Interviewer: The target is a DUF3305 domain-containing protein from Pseudomonadota.

Target sequence: MEESSVTLAVIMERMRLANKWADHRWEAIGVVPQPDDAAPGEARVVVDERDRTHWLFPGFALRLRADEAEDYLLNVTAAEPRVFVVWRMDGELARPAWVTASYGSAARTLDAGEHVDGAPMPATLREWVEAFARAHYRPPEKKGRFAATRHA

Starting minibinder: MSRRERRRREREEFERLAAEFERGMSRYAREAAERPGDVRVRAGGREYTWEEAIEVYIELLRTLRELRRRER

Predicted starting complex, target first:
């Protein structure tokens, strides 16, 4: 199986809400590339303001798999390429669980009822994802069961 | 000042600088996706474009890892 990866930190934003439905809202708002040997570690507050707090979670592998190349290509050719962040509440903290560049994986996860946010994809990541996807993408052949009886 | 003390001061300076990059990149992450040319990250008394800030930050983290490894 052919695979490639980069390591990311995830930025989670906790925003105070001015309505009476909830006190706060969490969102994965960004990813930042890290060295490939960065490891998961303690989350840390990097911005702490009256209405918002940003938490940095290090050490998430963004893995590319050859069998998802089409989903990566759909992502990086869209107007706003995304890194999808799956996260879960861990007590009072919204903690990222994993990341993906795959539209299909993200869509299935969201349909399963999990939290998924599309953080902006930095340009250097986009180039890497696109190169990988184009190297491994094979358009589906238009050979249904009729093609199996074709005369040579 | 010993070599060990000099390396410790250097590590602490890089840690402070890395934190400045983290704060700046976190603050502007959303804007950088929409208007990357309009974002400037300030760190160490200088301004960086979004892409420059990422490059410098990655190098700082690599340097810090090496310095910490040598202190063991």
């Amino acid at each position: 199986m052919e695979e490639s990866s980069v390591t990311l930190a995830v930025i989670m934003e906790r925003m105070r809400l001015a309505n009476k439905w909830a006190d706060h809202r969490w969102e994965a708002i960004g990813v930042v590339p890290q060295p490939d040997d960065a490891a998961p570690g303690e989350a840390r507050v990097v911005v702490d303001e009256r209405d918002r707090t940003h938490w940095l979670f290090p050490g998430f592998a963004l893995r590319l798999r050859a069998d998802e190349a089409e989903d990566y290509l759909l992502n990086v050719t869209a107007a706003e390429p995304r890194v999808f962040v799956v996260w879960r509440m861990d007590g009072e903290l919204a903690r990222p669980a994993w990341v993906t560049a795959s539209y299909g994986s993200a869509a299935r996860t969201l349909d399963a009822g999990e939290h998924v946010d599309g953080a902006p994809m930095p340009a250097t990541l986009r180039e890497w994802v696109e190169a990988f996807a184009r190297a491994h993408y094979r358009p589906p052949e238009k050979k249904g069961r009729f093609a199996a009886t074709r005369h040579a | 000042m010993s070599r060990r003390e000099r390396r410790r001061r250097e590590r602490e300076e890089f840690e402070r600088l890395a934190a400045e990059f983290e704060r700046g990149m976190s603050r502007y992450a959303r804007e950088a996706a929409e208007r990357p040319g309009d974002v400037r990250v300030r760190a160490g008394g200088r301004e960086y474009t979004w892409e420059e800030a990422i490059e410098v930050y990655i190098e700082l983290l690599r340097t810090l890892r090496e310095l910490r490894r040598r202190e063991r």

Designer: Every structure and binding effect here is computed rather than measured.

Interviewer: Take Ala29Phe+Arg40Lys in the binder. Ala29, in the first helix, grazes target Ile29, Gly30 and Pro120, while loop residue Arg40 has no steady contact. Is binding impaired?

Designer: Not at all; it's predicted to be enhanced, and this becomes the parent sequence. Phe29 packs against target Val32, and Lys40 stays free. The ring probably covers hydrophobic strand surface that alanine cannot reach, though the changes aren't separated. The pose shifts, and binder Ser26 and Arg30 lose some contacts.

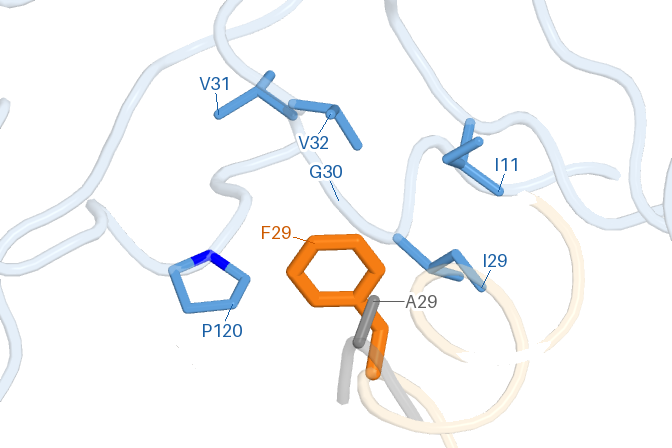
Ala29Phe near target Ile29, Gly30 and Val32, with the old side chain gray, the new one orange and target residues blue. The close-ups each come from a single predicted structure, whose polar contacts are dashed; the text follows the consensus of the predictions, so the two can differ.

Interviewer: Next is Phe29Asp+Trp50Met+Ile54Tyr. Phe29 rests on target Val32; Trp50 and Ile54, in the second helix, lack steady contacts. Does this variant retain less affinity than the parent sequence?

Designer: Yes, far less is predicted. No reliable pose emerges. A carboxylate is plausibly a poor partner for a hydrophobic patch, but the other changes may contribute.

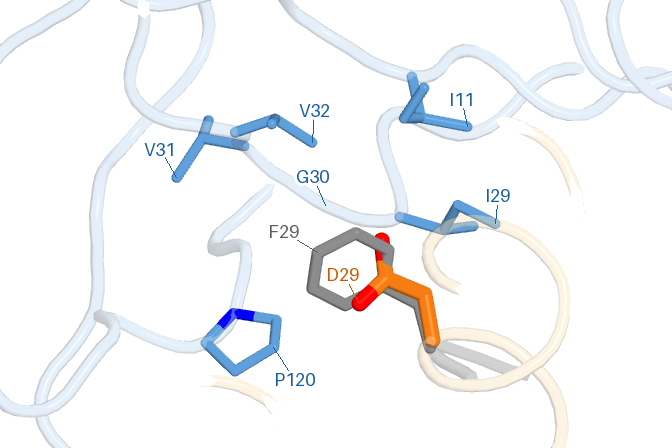
Phe29Asp overlaid on the parent pose, near target Ile11 and Val32.

Interviewer: I need a binder at least as good as the parent sequence. Does Glu22Asp+Arg30Tyr+Trp50Phe, at three positions currently without steady contacts, clear that bar?

Designer: No, it falls far short in the prediction, with no dependable placement. Glu22 and Arg30 form salt bridges in the starting design, so shortening one and neutralizing the other may remove useful options.

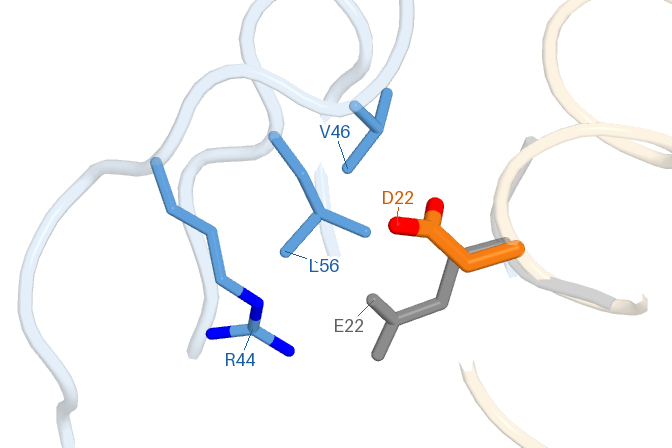
Glu22Asp overlaid on the parent pose, near target Arg44 and Leu56.

Interviewer: Before I order Glu22Val+Phe29Leu+Ile54Trp, does it hurt binding? Of the three, only Phe29 has a steady partner, target Val32.

Designer: Yes, predicted binding suffers badly, and the pose is uncertain. Leucine keeps hydrophobicity but lacks the flat ring, valine drops a charge, and tryptophan adds bulk. Any could matter.

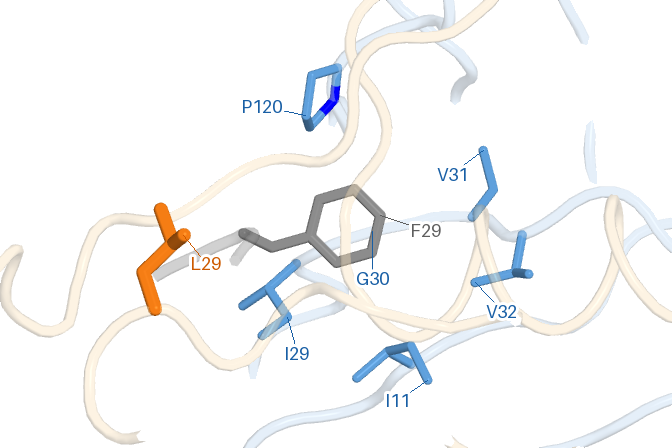
Phe29Leu overlaid on the parent pose, near target Ile29 and Val32.

Interviewer: Binder Ser26, Arg30 and Leu61 have no stable hold on the target. If we make Ser26Leu+Arg30Asp+Leu61His, do we lose affinity?

Designer: Yes, modelled affinity falls sharply, without a trustworthy pose. Leu26 might crowd target Ile11 and His54, and Asp30 might repel target Glu13.

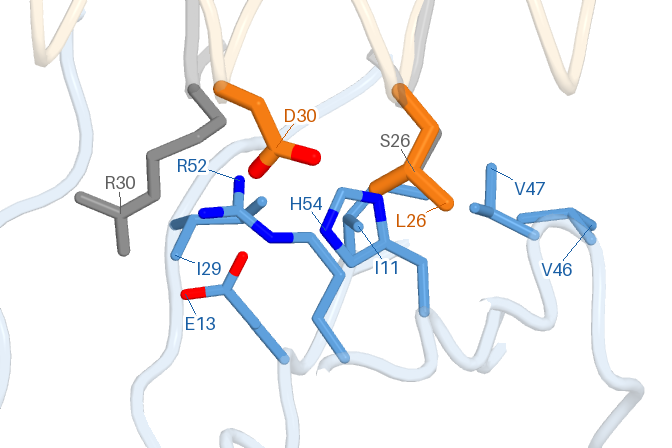
Ser26Leu and Arg30Asp overlaid on the parent pose, near target Ile11, Glu13 and His54.

Interviewer: Should Glu22Met+Ser26Thr+Phe29Thr be considered a gain-of-binding variant? Among these, just Phe29 holds on, at target Val32.

Designer: No, it's expected to lose heavily, and its placement is unreliable. Two threonines, which favor helices poorly, enter the first helix as the ring leaves, so both shape and packing may suffer.

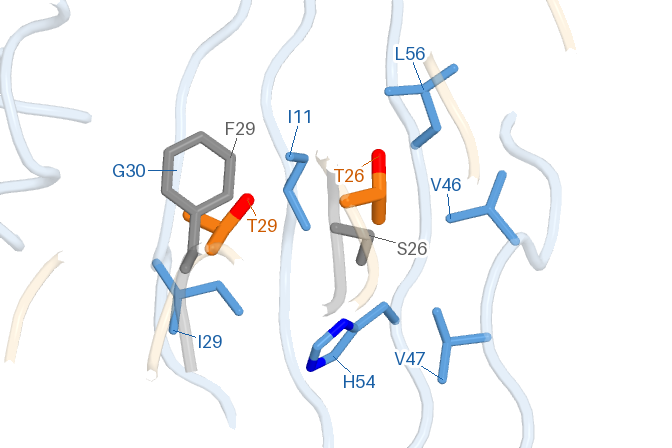
Phe29Thr and Ser26Thr near target Ile11, Ile29 and His54.

Interviewer: Is binding impaired by Arg30Ser+Arg65Asn? The arginines sit one on each helix, neither steadily engaged.

Designer: Yes, severely, by the prediction. The pose moves, with Ser30 just brushing target Pro35 and Asn65 brushing Pro120. Losing two positive charges may weaken attraction to the target's acidic residues.

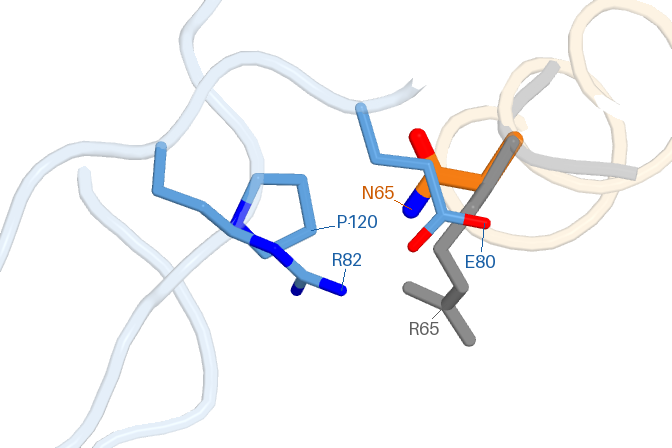
Arg65Asn, with the parent overlaid on the new pose, near target Glu80, Arg82 and Pro120.

Interviewer: Does Arg27Val+Ile58Met retain less affinity? Neither original residue has a lasting contact in the parent sequence.

Designer: Yes, much less is computed, and no convincing pose appears. Valine cannot make the salt bridge to target Glu49 that Arg27 has in the starting design, which is one possible cause.

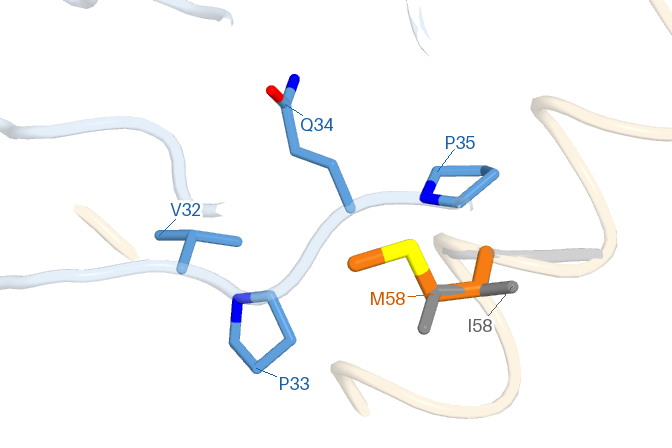
Ile58Met overlaid on the parent pose, near target Pro33, Gln34 and Pro35.

Interviewer: Glu22Ala+Glu34Asp+Leu61Ile also replaces residues without steady partners. Does it at least match the parent sequence?

Designer: No, the prediction puts it far below, with no settled pose. Binder Glu22's charge may matter, but the parent's contacts don't explain the drop.

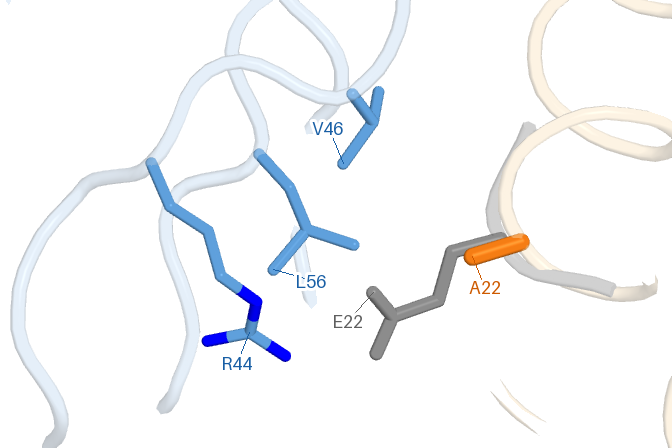
Glu22Ala overlaid on the parent pose, near target Arg44 and Leu56.

Interviewer: Would ordering Arg23Met+Arg27Asp+Tyr57His hurt binding? Tyr57, in the second helix, leans on target Val32; the arginines have no fixed partners.

Designer: Yes, modelled binding suffers greatly, and no pose is credible. Histidine offers the valine less hydrophobic surface, and Asp27 could repel target Glu49.

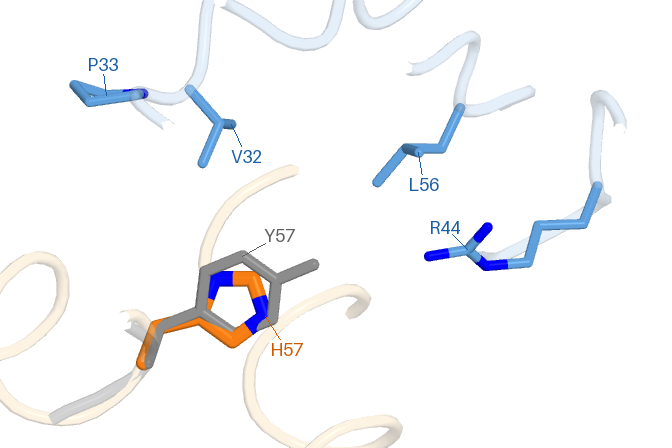
Tyr57His overlaid on the parent pose, near target Val32 and Pro33.

Interviewer: If we make Arg27Ile+Glu51Arg, replacing two residues with no consistent contact, do we lose affinity?

Designer: Yes, predicted affinity falls steeply. In a shifted pose, binder Ser26 meets target Pro33, Ile27 finds no steady partner, and Arg51 lies near target Arg44. Repulsion between those arginines may contribute.

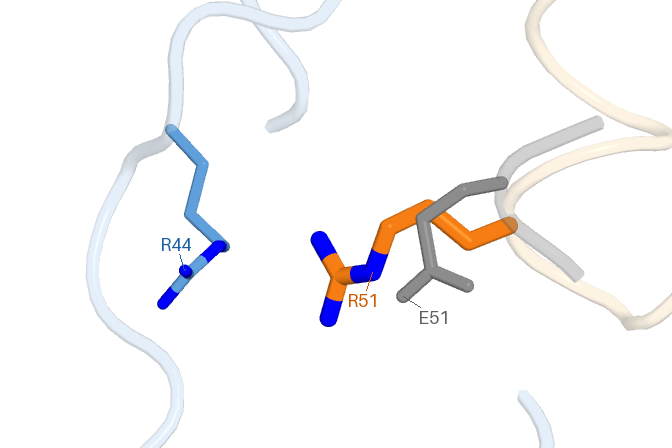
Glu51Arg, with the parent overlaid on the new pose, near target Arg44.

Interviewer: Is Arg7Leu+Ala33Lys+Ile58Asn a gain-of-binding variant? None of the three outgoing residues touches the target steadily.

Designer: Yes, it's predicted to gain, and it becomes the parent sequence. The pose shifts. Lys33 forms a salt bridge with target Glu27, while Asn58 hydrogen-bonds to the backbone of target Pro33 and packs on loop residues Gln34 and Pro35. Leu7 stays unengaged. A polar anchor on each helix may fix the binder's position, though neither is tested alone.

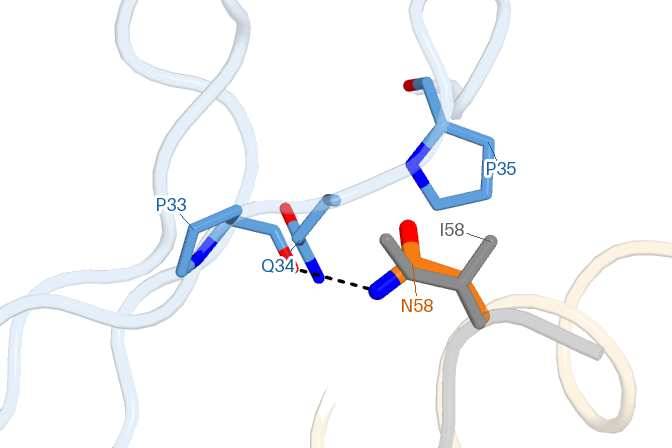
Ile58Asn beside target Pro33, Gln34 and Pro35.

Interviewer: Phe29 now covers target Ile11 and the stretch from Ile29 to Val32, and Asn58 holds Pro33 through Pro35. Is binding impaired by Phe29Ala+Asn58Thr?

Designer: No, predicted binding is roughly preserved, though the parent sequence stays. The pose is different: Ala29 sits on target Pro33, Gln34 and Pro35, and Thr58 on Val47 and His54. So the ring and amide may suit one arrangement without being essential to every arrangement.

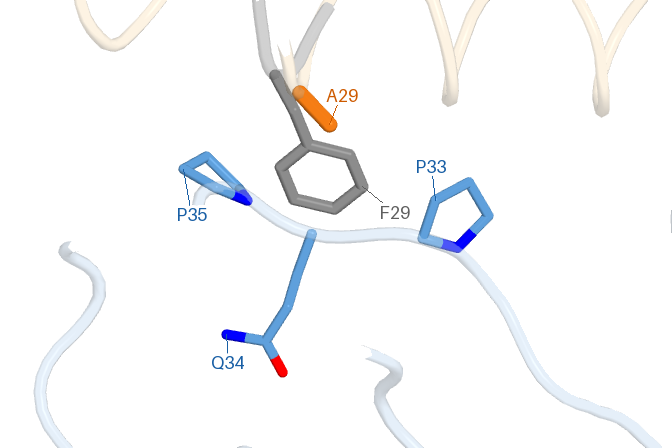
Phe29Ala, with the parent overlaid on the new pose, near target Pro33, Gln34 and Pro35.

Interviewer: Binder Arg23 packs on target Val46, Ser26 touches Ile11 and hydrogen-bonds to His54, and Tyr57 meets Val32. Does Arg23Thr+Ser26Ala+Tyr57Phe retain less affinity?

Designer: Yes, far less is expected, with no reliable pose. It removes a long side chain and the hydroxyls at 26 and 57 together, so the cause is unresolved.

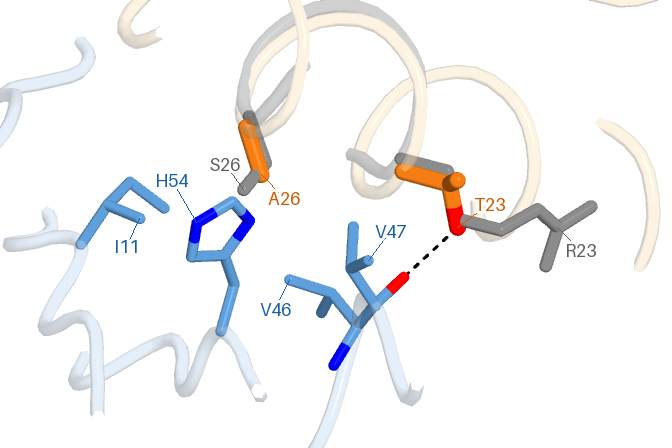
Ser26Ala and Arg23Thr near target Ile11, Val46 and His54.

Interviewer: Consider Ala19Phe+Ser26Ala+Trp50Phe. Ala19 is unengaged, Ser26 contacts target Ile11 and His54, and Trp50 skims Val31, Val32 and Pro122. Is it at least as good as the parent sequence?

Designer: Yes, it's predicted to surpass it, and it becomes the new parent. Phe19 packs on target Val46, Phe50 on Pro122, and Ala26 on Ile11 and His54 without the hydrogen bond. Binder Arg27 adds packing on target Val47, and Glu51 packs on Ala123 and hydrogen-bonds to its backbone, while Phe29 loses Val31. Better hydrophobic coverage probably helps. Ser26Ala and Trp50Phe each also appear in a much poorer variant, so context matters.

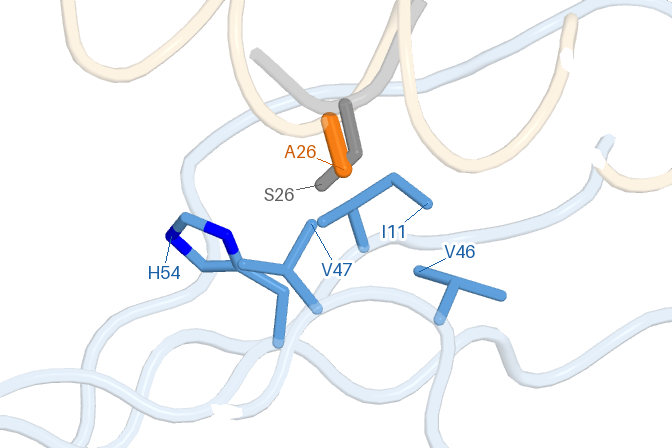
Ser26Ala near target Ile11 and His54.

Interviewer: Before I order Arg30Ser+Glu34Arg+Pro36Val, does it hurt binding? Arg30 lies against target Arg52 despite their like charges, Glu34 salt-bridges to that arginine, and loop residue Pro36 is free.

Designer: Yes, predicted binding suffers, so the parent stays. Ser30 hydrogen-bonds to target Glu13 and Arg52, and binder Arg23 and Lys33 gain contacts, but Ala26 loses target Ile11. Arg34 now puts a positive charge beside Arg52; trading attraction for repulsion probably outweighs the gains.

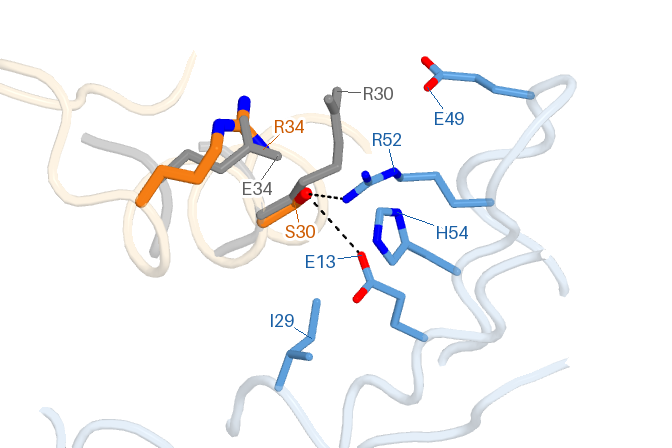
Arg30Ser and Glu34Arg near target Glu13 and Arg52.

Interviewer: If we make Arg27Leu+Arg30Ser+Ile54Val, do we lose affinity? Arg27 engages target Val47 and Glu49, Arg30 touches Arg52, and Ile54 packs on Pro33 and Pro122.

Designer: Yes, computed affinity plunges. The pose shifts, Leu27 and Ser30 hold nothing steadily, and Val54 moves to target Leu56. Binder Phe19 loses target Val46, and Glu22 trades Arg44 and Leu56 for Thr124. Losing the Glu49 salt bridge may help unseat the first helix.

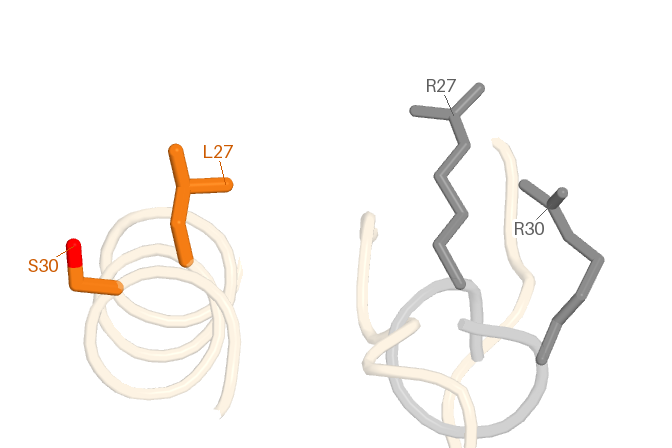
Arg30Ser and Arg27Leu, with the parent overlaid on the new pose and no target residue close enough to draw.

Interviewer: Should Glu22Lys+Arg27Lys+Phe50Met count as a gain-of-binding variant? Glu22 contacts target Arg44 and Leu56, Arg27 holds Val47 and Glu49, and Phe50 rests on Pro122.

Designer: No, a large loss is predicted, with no dependable pose. Lys22 would bring positive charge toward target Arg44, a likely penalty, though the other changes may add to it.

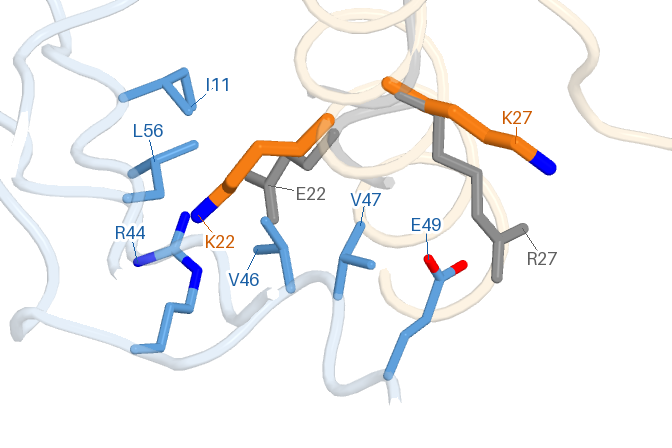
Glu22Lys and Arg27Lys overlaid on the parent pose, near target Arg44 and Glu49.

Interviewer: Which design comes out best overall?

Designer: The one carrying Ala29Phe+Arg40Lys, Arg7Leu+Ala33Lys+Ile58Asn and Ala19Phe+Ser26Ala+Trp50Phe. It's predicted to bind far better than the start, with a confidently modelled interface.

Its sequence is: MSRRERLRREREEFERLAFEFERGMARYFREAKERPGDVKVRAGGREYTFEEAIEVYNELLRTLRELRRRER

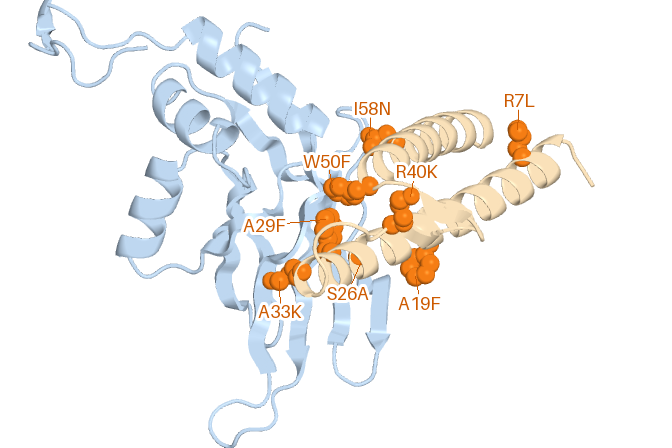
The whole final complex, with the target pale blue, the binder pale orange and side chains that differ from the start as orange spheres.

Interviewer: What does this target want from a binder?

Designer: The predictions favor hydrophobic coverage of its strands, edged with complementary charges. On the first helix, that means Phe19 against target Val46, a small residue at 26 against Ile11 and His54, and Met25 and Phe29 around Val32. Binder Glu22 pairs with target Arg44, Arg27 with Glu49, Lys33 with Glu27, and Glu34 with Arg52.

On the second helix, they favor hydrophobic side chains at 50, 54 and 57 against target Pro122, Pro33 and Val32, with Glu51 and Asn58 bonding to the target's backbone. Binder Leu61 and Arg62 rest on target Pro35, and Arg65 pairs with Asp37.

They disfavor adding positive charge near target Arg44 or Arg52, putting aspartate at 29, and replacing binder Glu22, Arg27 or Arg30. Every variant altering one of those three fares worse in the models, even when the residue shows no steady contact. Since changes always come in groups, each single-position preference remains an inference.